# Designing a minibinder for a Clostridium LXG protein

The target is an LXG domain-containing protein from Clostridium, and the sequence used here may be a single domain of it.

Target sequence: MLPMMSTMISGQLEEDKDQYKNLLKAQSKSYVLNDEIVEGVIKVFSKQLDSICLYENQISKWHDEETLSTTLETNLSKSQVQLQELSKVITNILDLFDKLKNGTIEKVMGKSDLELGMEFFKK

The site is mostly helical and mixes nonpolar patches with charged and polar side chains. The starting design, an 88-residue minibinder, meets it mainly through its first two helices and a loop near its C-terminus.

Starting design: PSERAERLIGLAKAKLKMYKETGDPFYLGLMENDIDYIALYLPEEEDRQIAIDAIEAVKNADADRIAESLKKLIKTGLAEKMNKFLNA

Here is the predicted structure of the unmutated complex.
């Protein structure tokens, strides 16, 4: 059901945009974000990014295999644009948290602790 | 506040509906990710057990248990816990 998938993609984009805004706000309140939360966020959004490739593959197959009405073509094109936008939002989240894991936010919370931990941890 | 929690659960429900209509296990994988995301907001072990049970239901492709588990996740007070996490 292409209309249902379009709704799902749109809703996921809206949620991830809201989450990115909240994570940027939490960055300025660095005492909220610990290593466990940072790692969990990276895991969740890495899996979401992988799923976007699967969405894009499915949409491409529909383009190749189906004769689409103008309405379906428009919905499919909209979903492709939204997946590109979603990929950018997820990448922004992952980039932010990769910097946090490499010590930028941990430095704000306890600036020496992360540097020492990074010497002894390889995660 | 409760709008984000309802949206998260609604995203999982939409993927369940797509699975029921298509039979494509791709949507089950998406639901696992949604539940893992929700679990980030659930520090209590009792609540995390609900997320674990939900993932087991997804792995068994048990649509009725998945729907029941999503209702239980709402009842954990997810909206309040998300608000606490973001505004602490």
């Amino acid at each position: 059901m292409l209309p249902m998938m379009s709704t799902m993609i749109s809703g996921q984009l809206e949620e991830d945009k809201d989450q990115y805004k909240n994570l940027l706000k939490a960055q300025s309140k660095s005492y909220v974000l610990n290593d466990e939360i940072v790692e969990g966020v990276i895991k969740v959004f890495s899996k979401q990014l992988d799923s976007i490739c699967l969405y894009e593959n499915q949409i491409s197959k529909w383009h190749d295999e189906e004769t689409l009405s103008t309405t379906l073509e428009t919905n499919l094109s909209k979903s492709q644009v939204q997946l590109q936008e979603l990929s950018k939002v997820i990448t922004n989240i992952l980039d932010l948290f990769d910097k946090l894991k490499n010590g930028t936010i941990e430095k704000v919370m306890g600036k020496s602790d992360l540097e020492l931990g990074m010497e002894f941890f390889k995660k | 506040p409760s709008e984000r929690a309802e949206r998260l659960i609604g995203l999982a429900k939409a993927k369940l509906k797509m699975y029921k209509e298509t039979g494509d296990p791709f949507y089950l994988g998406l639901m696992e990710n949604d539940i893992d995301y929700i679990a980030l907001y659930l520090p209590e072990e009792e609540d995390r057990q609900i997320a674990i049970d939900a993932i087991e239901a997804v792995k068994n492709a048990d649509a009725d248990r998945i729907a029941e588990s999503l209702k239980k996740l709402i009842k954990t007070g997810l909206a309040e816990k998300m608000n606490k996490f973001l505004n602490a």

All structures and binding outcomes here are computed predictions, not laboratory measurements. In each round, a script makes one or more changes to the running best, and the variant is compared with that design. Every change is in the binder.

## Round 1: R7M/Y27R/L86A

Q: In helix 1, binder R7 forms salt bridges with target E14, E15 and D18. Y27 in helix 2 rests on target M8, and L86 in the loop meets target N22. What does R7M/Y27R/L86A do?

A: The variant ranks far worse, and the starting design stays. No reliable bound arrangement emerges, so there are no new contacts to read. Losing a positive charge beside three acidic residues is one plausible cost, but the three changes cannot be separated.

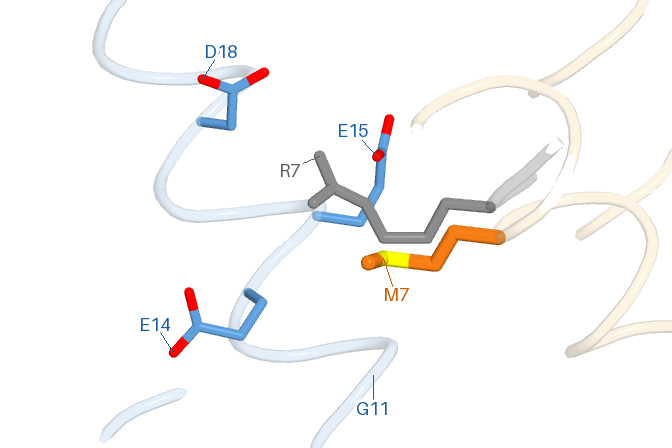
R7M near target G11, E14, E15 and D18, with the old side chain in gray, the new one in orange and target residues in blue. Each close-up shows one of several predicted models, with close polar atoms joined by dashes; a bond that most other predictions lack is treated as absent in the text.

## Round 2: L11S

Q: Binder L11, in helix 1, lies against target G11, Q12 and E15. How does the small, polar serine of L11S fare?

A: It is predicted to diminish binding and is dropped. Serine makes no lasting contact, and binder R7 also loses its salt bridge to target E14. Since target G11 has no side chain, the binder probably needs bulk here to reach the surface.

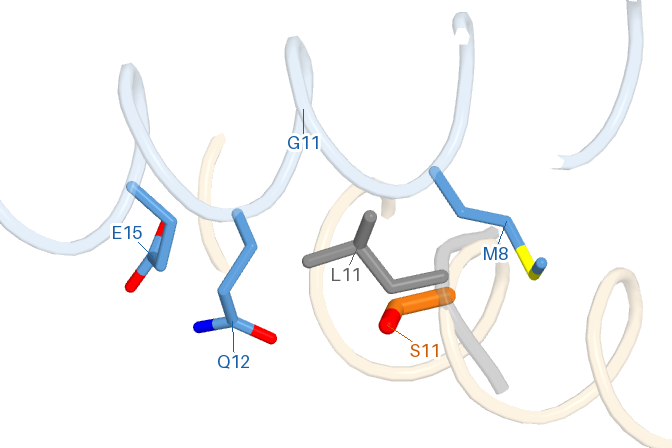
L11S beside target M8, G11, Q12 and E15.

## Round 3: L86Q

Q: Binder L86 touches target N22 from the loop. What happens when L86Q makes it polar?

A: The ranking hardly moves, so leucine stays. Glutamine lies against the same asparagine, which suggests that this contact does not require a nonpolar partner.

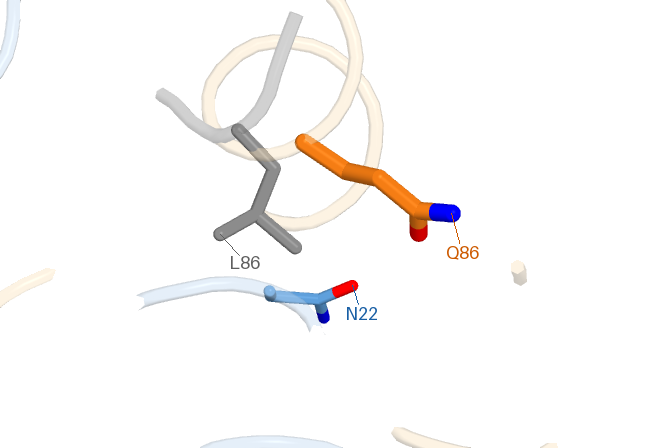
L86Q beside target N22.

## Round 4: N87D

Q: The binder's next loop residue, N87, has no regular partner on the target. Does the negative charge of N87D matter?

A: The predicted effect is neutral, and the change is not kept. Aspartate only grazes target K29, perhaps too loosely for the opposite charges to count.

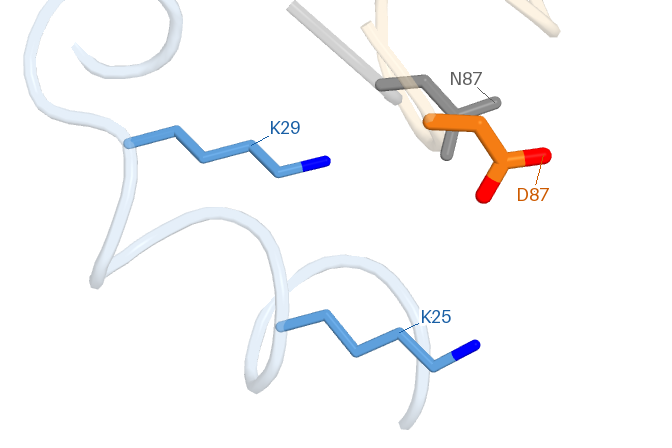
N87D with target K25 and K29.

## Round 5: A14L

Q: Binder A14, in helix 1, sits against target M8. What follows from enlarging it with A14L?

A: This design ranks better and becomes the running best. Leucine reaches target M4 and T7 as well as M8, probably filling nonpolar space that alanine leaves open. Elsewhere, binder F26 picks up target M5 and Q58, while hydrogen bonds to target Q12 and Q19 are lost.

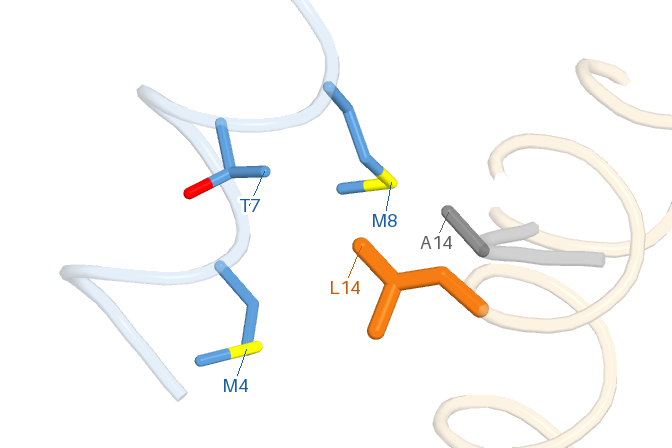
A14L among target M4, T7 and M8.

## Round 6: K20R/D36E/L86I

Q: Binder K20 in helix 1 has no stable target contact, and D36 in helix 2 pairs with target K47. Binder L86 now nestles among target L23, A26, L33 and I37. What does K20R/D36E/L86I do?

A: It ranks about level with the running best and is set aside. Arginine finds no partner, glutamate preserves the salt bridge, and isoleucine contacts target N22 and L23. Each change conserves its side chain's character, though opposing effects could be cancelling.

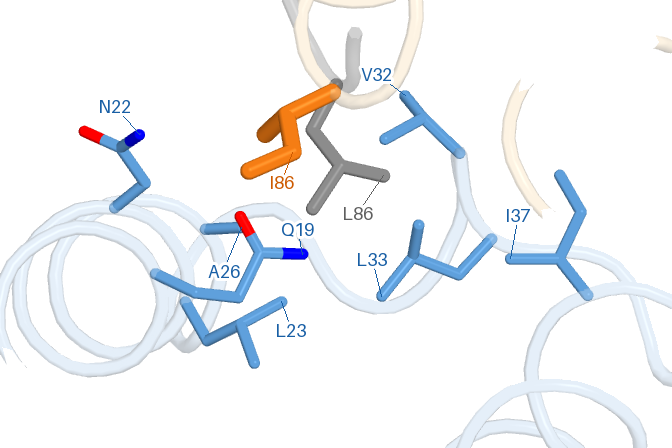
L86I with target N22, L23, A26, L33 and I37.

## Round 7: L30H/N33W/Y37F

Q: Along binder helix 2, L30 touches target Y55, while N33 meets target K47 and hydrogen-bonds to S51. Binder Y37 hydrogen-bonds to target E15 and leans on V44 and F45. How does L30H/N33W/Y37F fare?

A: By the model, it is far less likely to bind, and it is discarded. The binder cannot be placed with confidence, so contacts offer no explanation. A polar histidine, a bulky tryptophan and a missing hydroxyl could each disturb this face.

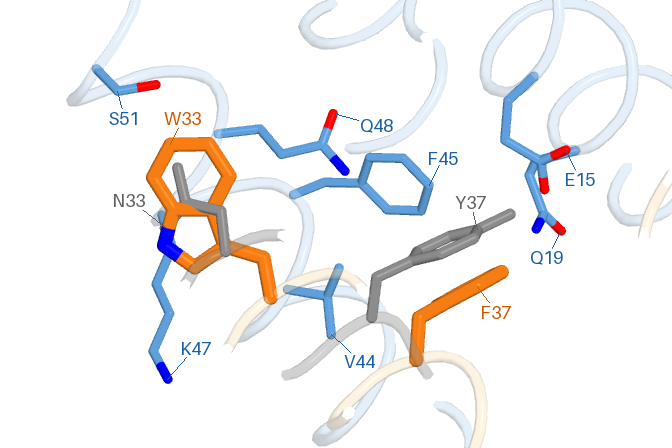
Y37F and N33W with target E15, Q19, V44, F45, K47, Q48 and S51.

## Round 8: L14A/M18E/D36P

Q: In helix 1, binder L14 covers target M4, T7 and M8, and binder M18 touches target M1 and M4. Binder D36 pairs with target K47. What is the effect of L14A/M18E/D36P?

A: The predicted effect is negative, so the running best stands. Alanine scarcely reaches target M8, glutamate puts a charge against target M4 and M8, and proline gives up the salt bridge. Undoing round 5 probably contributes, and proline may also strain helix 2.

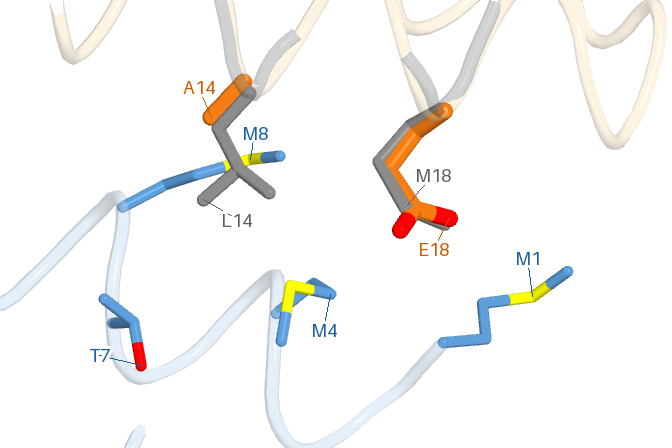
M18E and L14A with target M1, M4, T7 and M8.

## Round 9: R4N/F26Y/D36P

Q: Binder R4, in helix 1, and D36 form salt bridges with target E15 and K47, respectively. Binder F26, in helix 2, sits among target M5, L54, Y55 and Q58. Where does R4N/F26Y/D36P rank?

A: It ranks far worse and is dropped, with no dependable complex to inspect. Removing two charged partners, adding a hydroxyl at a largely nonpolar patch and putting proline in a helix are all possible causes.

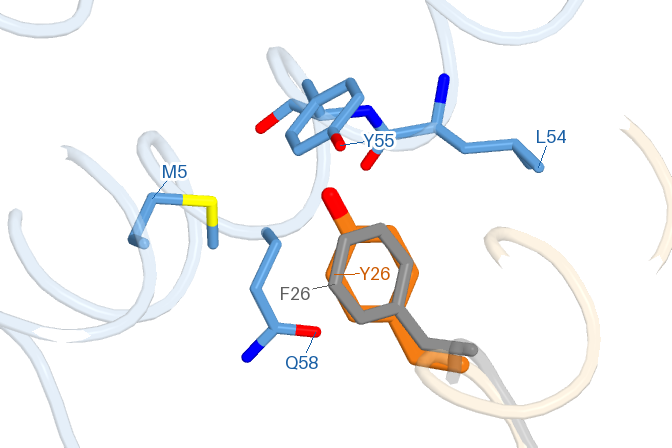
F26Y, overlaid on the earlier design's pose, with target M5, L54, Y55 and Q58.

## Round 10: L11F

Q: In the running best, binder L11 contacts target M8 and G11. What does the aromatic ring of L11F do?

A: Predicted binding is about the same, and leucine is retained. The ring spreads over target G11, Q12 and E15. Binder L30 gains target M8, while binder L14 loses target T7. Together with round 2, this suggests that either large nonpolar residue can serve here.

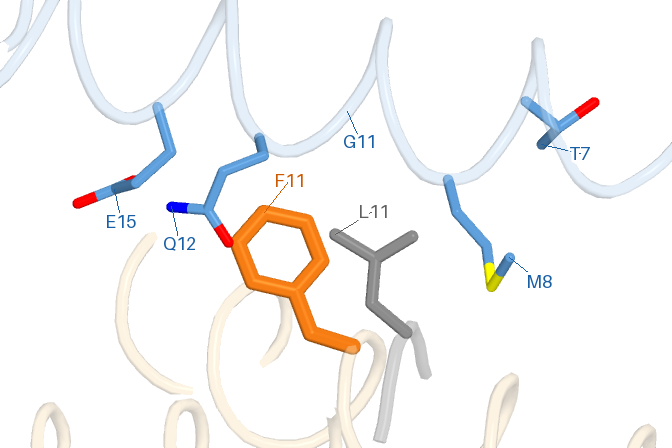
L11F beside target T7, M8, G11, Q12 and E15.

## Round 11: L86I

Q: Binder L86 lies on the nonpolar patch of target L23, A26, L33 and I37. What does L86I do by itself?

A: The variant is expected to be a weaker binder and is not kept. Isoleucine touches only target N22, and binder R48 loses its salt bridge to target E36. Branching close to the backbone may fit this patch poorly. The other changes in round 6 may have offset that cost, and the glutamate-sized glutamine of round 3 replaced a leucine that had not yet reached the patch.

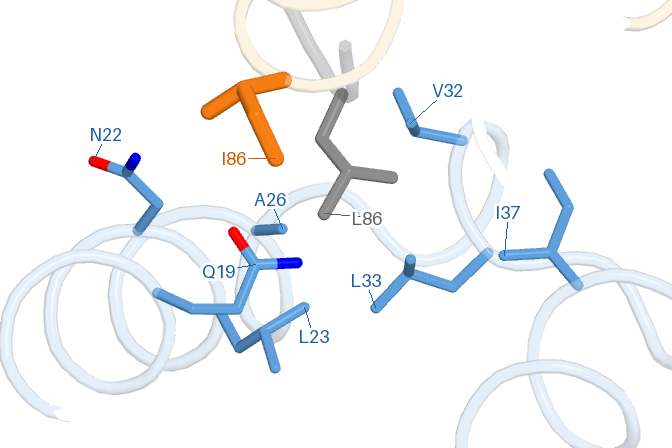
L86I near target Q19, N22, L23, A26, V32, L33 and I37.

## Round 12: K15F/Y37T/R48Y

Q: Binder K15 in helix 1 touches target M8, Y37 spans target E15, V44 and F45, and R48 in helix 3 pairs with target E36. What comes of K15F/Y37T/R48Y?

A: It is predicted to diminish binding sharply and is discarded. No trustworthy placement results. Threonine probably cannot span the same residues as tyrosine, and R48Y removes a charge, but no single change can be blamed.

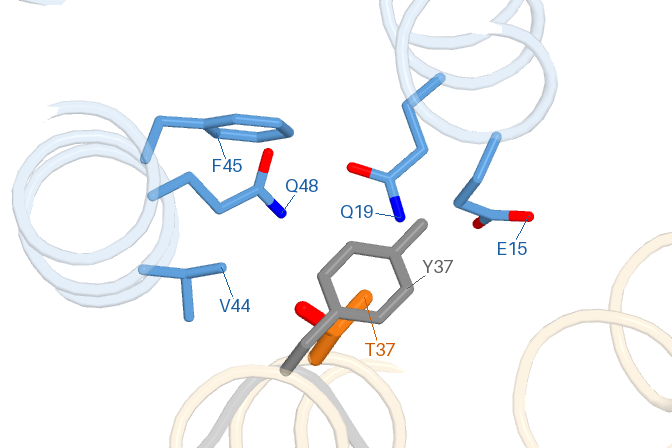
Y37T with target E15, Q19, V44, F45 and Q48.

## Round 13: Y37K/R48K/F85Q

Q: Binder Y37 still meets target E15, V44 and F45, R48 pairs with target E36, and F85 in the loop rests on target Q19. How does Y37K/R48K/F85Q compare?

A: It ranks worse, leaving the running best in place. Binder K37 keeps target V44 and F45 and trades E15 for a salt bridge to D16 and a hydrogen bond to Q48. Binder K48 loses its partner, Q85 just brushes target I37, and binder R4 lets go of target E15. The new polar contacts apparently fail to repay these losses.

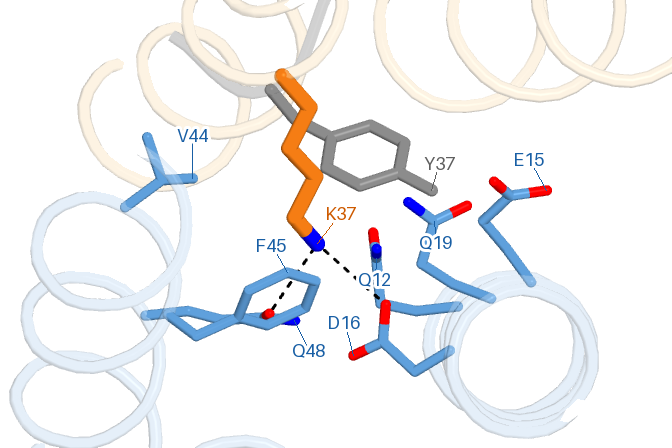
Y37K with target Q12, E15, D16, Q19, V44, F45 and Q48.

## Round 14: Y27I

Q: Binder Y27 rests against target M8. What happens with the branched, aliphatic side chain of Y27I?

A: The design is less likely to bind, by the model, so tyrosine stays. Isoleucine has no consistent target contact, and neighbouring binder F26 loses target Y55. The shorter side chain probably cannot reach the methionine.

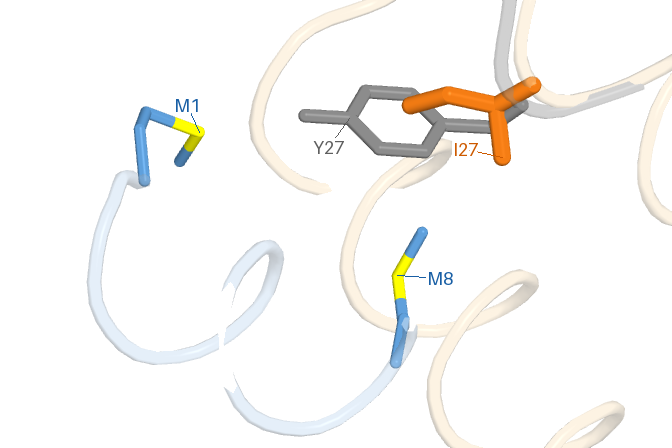
Y27I with target M1 and M8.

## Round 15: Y27L

Q: Y27L replaces the same tyrosine beside target M8 with a side chain that branches farther out. How does it fare?

A: Again the predicted effect is negative, and the change is dropped. Leucine also fails to hold the target, and binder F26 loses target M5 and Q58. Both results suggest that nonpolar character alone cannot replace tyrosine's reach or its ring, a common partner for methionine.

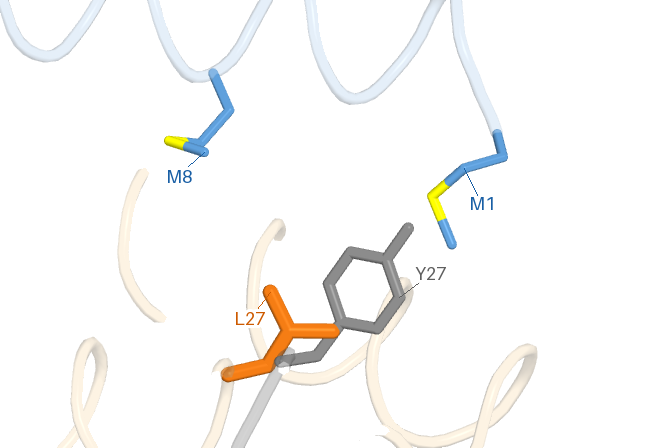
Y27L with target M1 and M8.

## Round 16: L11F/Y41F/A88S

Q: Binder L11 contacts target M8 and G11, Y41 in helix 2 hydrogen-bonds to target Q19, and the terminal A88 skims target V32. What does L11F/Y41F/A88S do?

A: It is predicted to boost binding and becomes the running best. Binder F11 covers target G11 and E15, F41 only grazes target Q19, and S88 lightly meets target Y31 and V32. Binder R4 now hydrogen-bonds to target Q19 and L30 gains target M8, though binder R7 loses its salt bridge to target D18. Since L11F alone is neutral, the gain presumably involves the other changes or the combination. The contacts do not settle which.

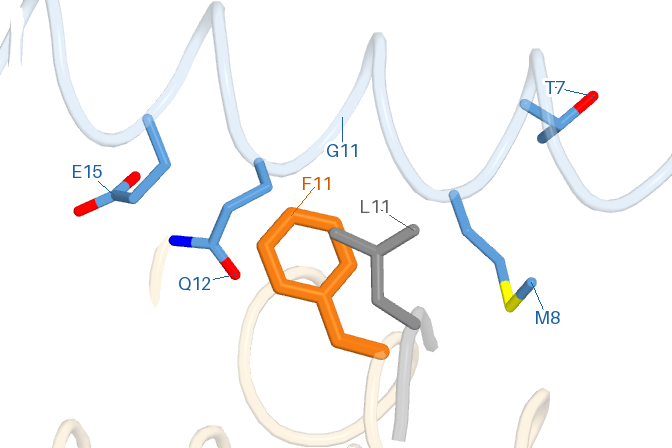
L11F with target T7, M8, G11, Q12 and E15.

## The final design: L11F/A14L/Y41F/A88S

The overall best carries the changes from rounds 5 and 16. It ranks far better than the starting design, and its interface is predicted with confidence.

Final design: PSERAERLIGFAKLKLKMYKETGDPFYLGLMENDIDYIALFLPEEEDRQIAIDAIEAVKNADADRIAESLKKLIKTGLAEKMNKFLNS

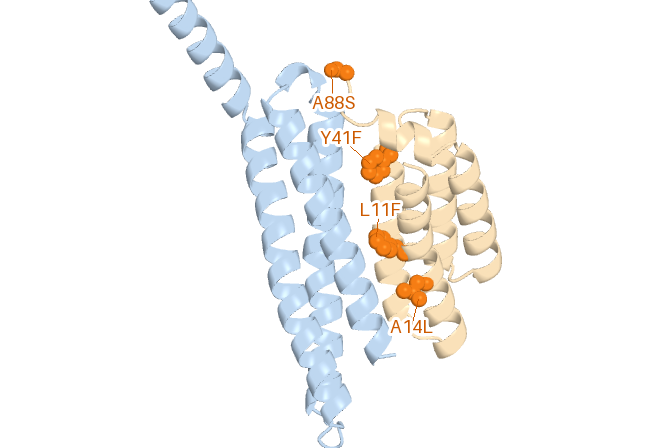
The whole final complex, with the target in pale blue, the binder in pale orange and side chains that differ from the start as orange spheres.

## What this target wants from a binder

The predictions favor nonpolar cover over target M1, M4, M5 and M8. The clearest evidence is for leucine over alanine at binder position 14 and tyrosine over isoleucine or leucine at 27. Position 11 suits leucine or phenylalanine against target G11, and position 86 suits leucine against target L23, A26 and I37. Binder M18, F26 and L30 extend the nonpolar surface, though none is tested alone.

Around that surface, the favored design matches charges: binder R4 and R7 with target E15, binder D36 with target K47, and binder R48 with target E36. Binder Y37 combines hydrogen bonding with ring contact on target V44 and F45. Support for these positions comes from modelled contacts and grouped changes, so it is less certain.

The predictions argue against shrinking binder positions 11, 14 or 27 and against isoleucine alone at 86. More tentatively, they discourage proline in helix 2, charges against the methionines and removal of the salt-bridging side chains.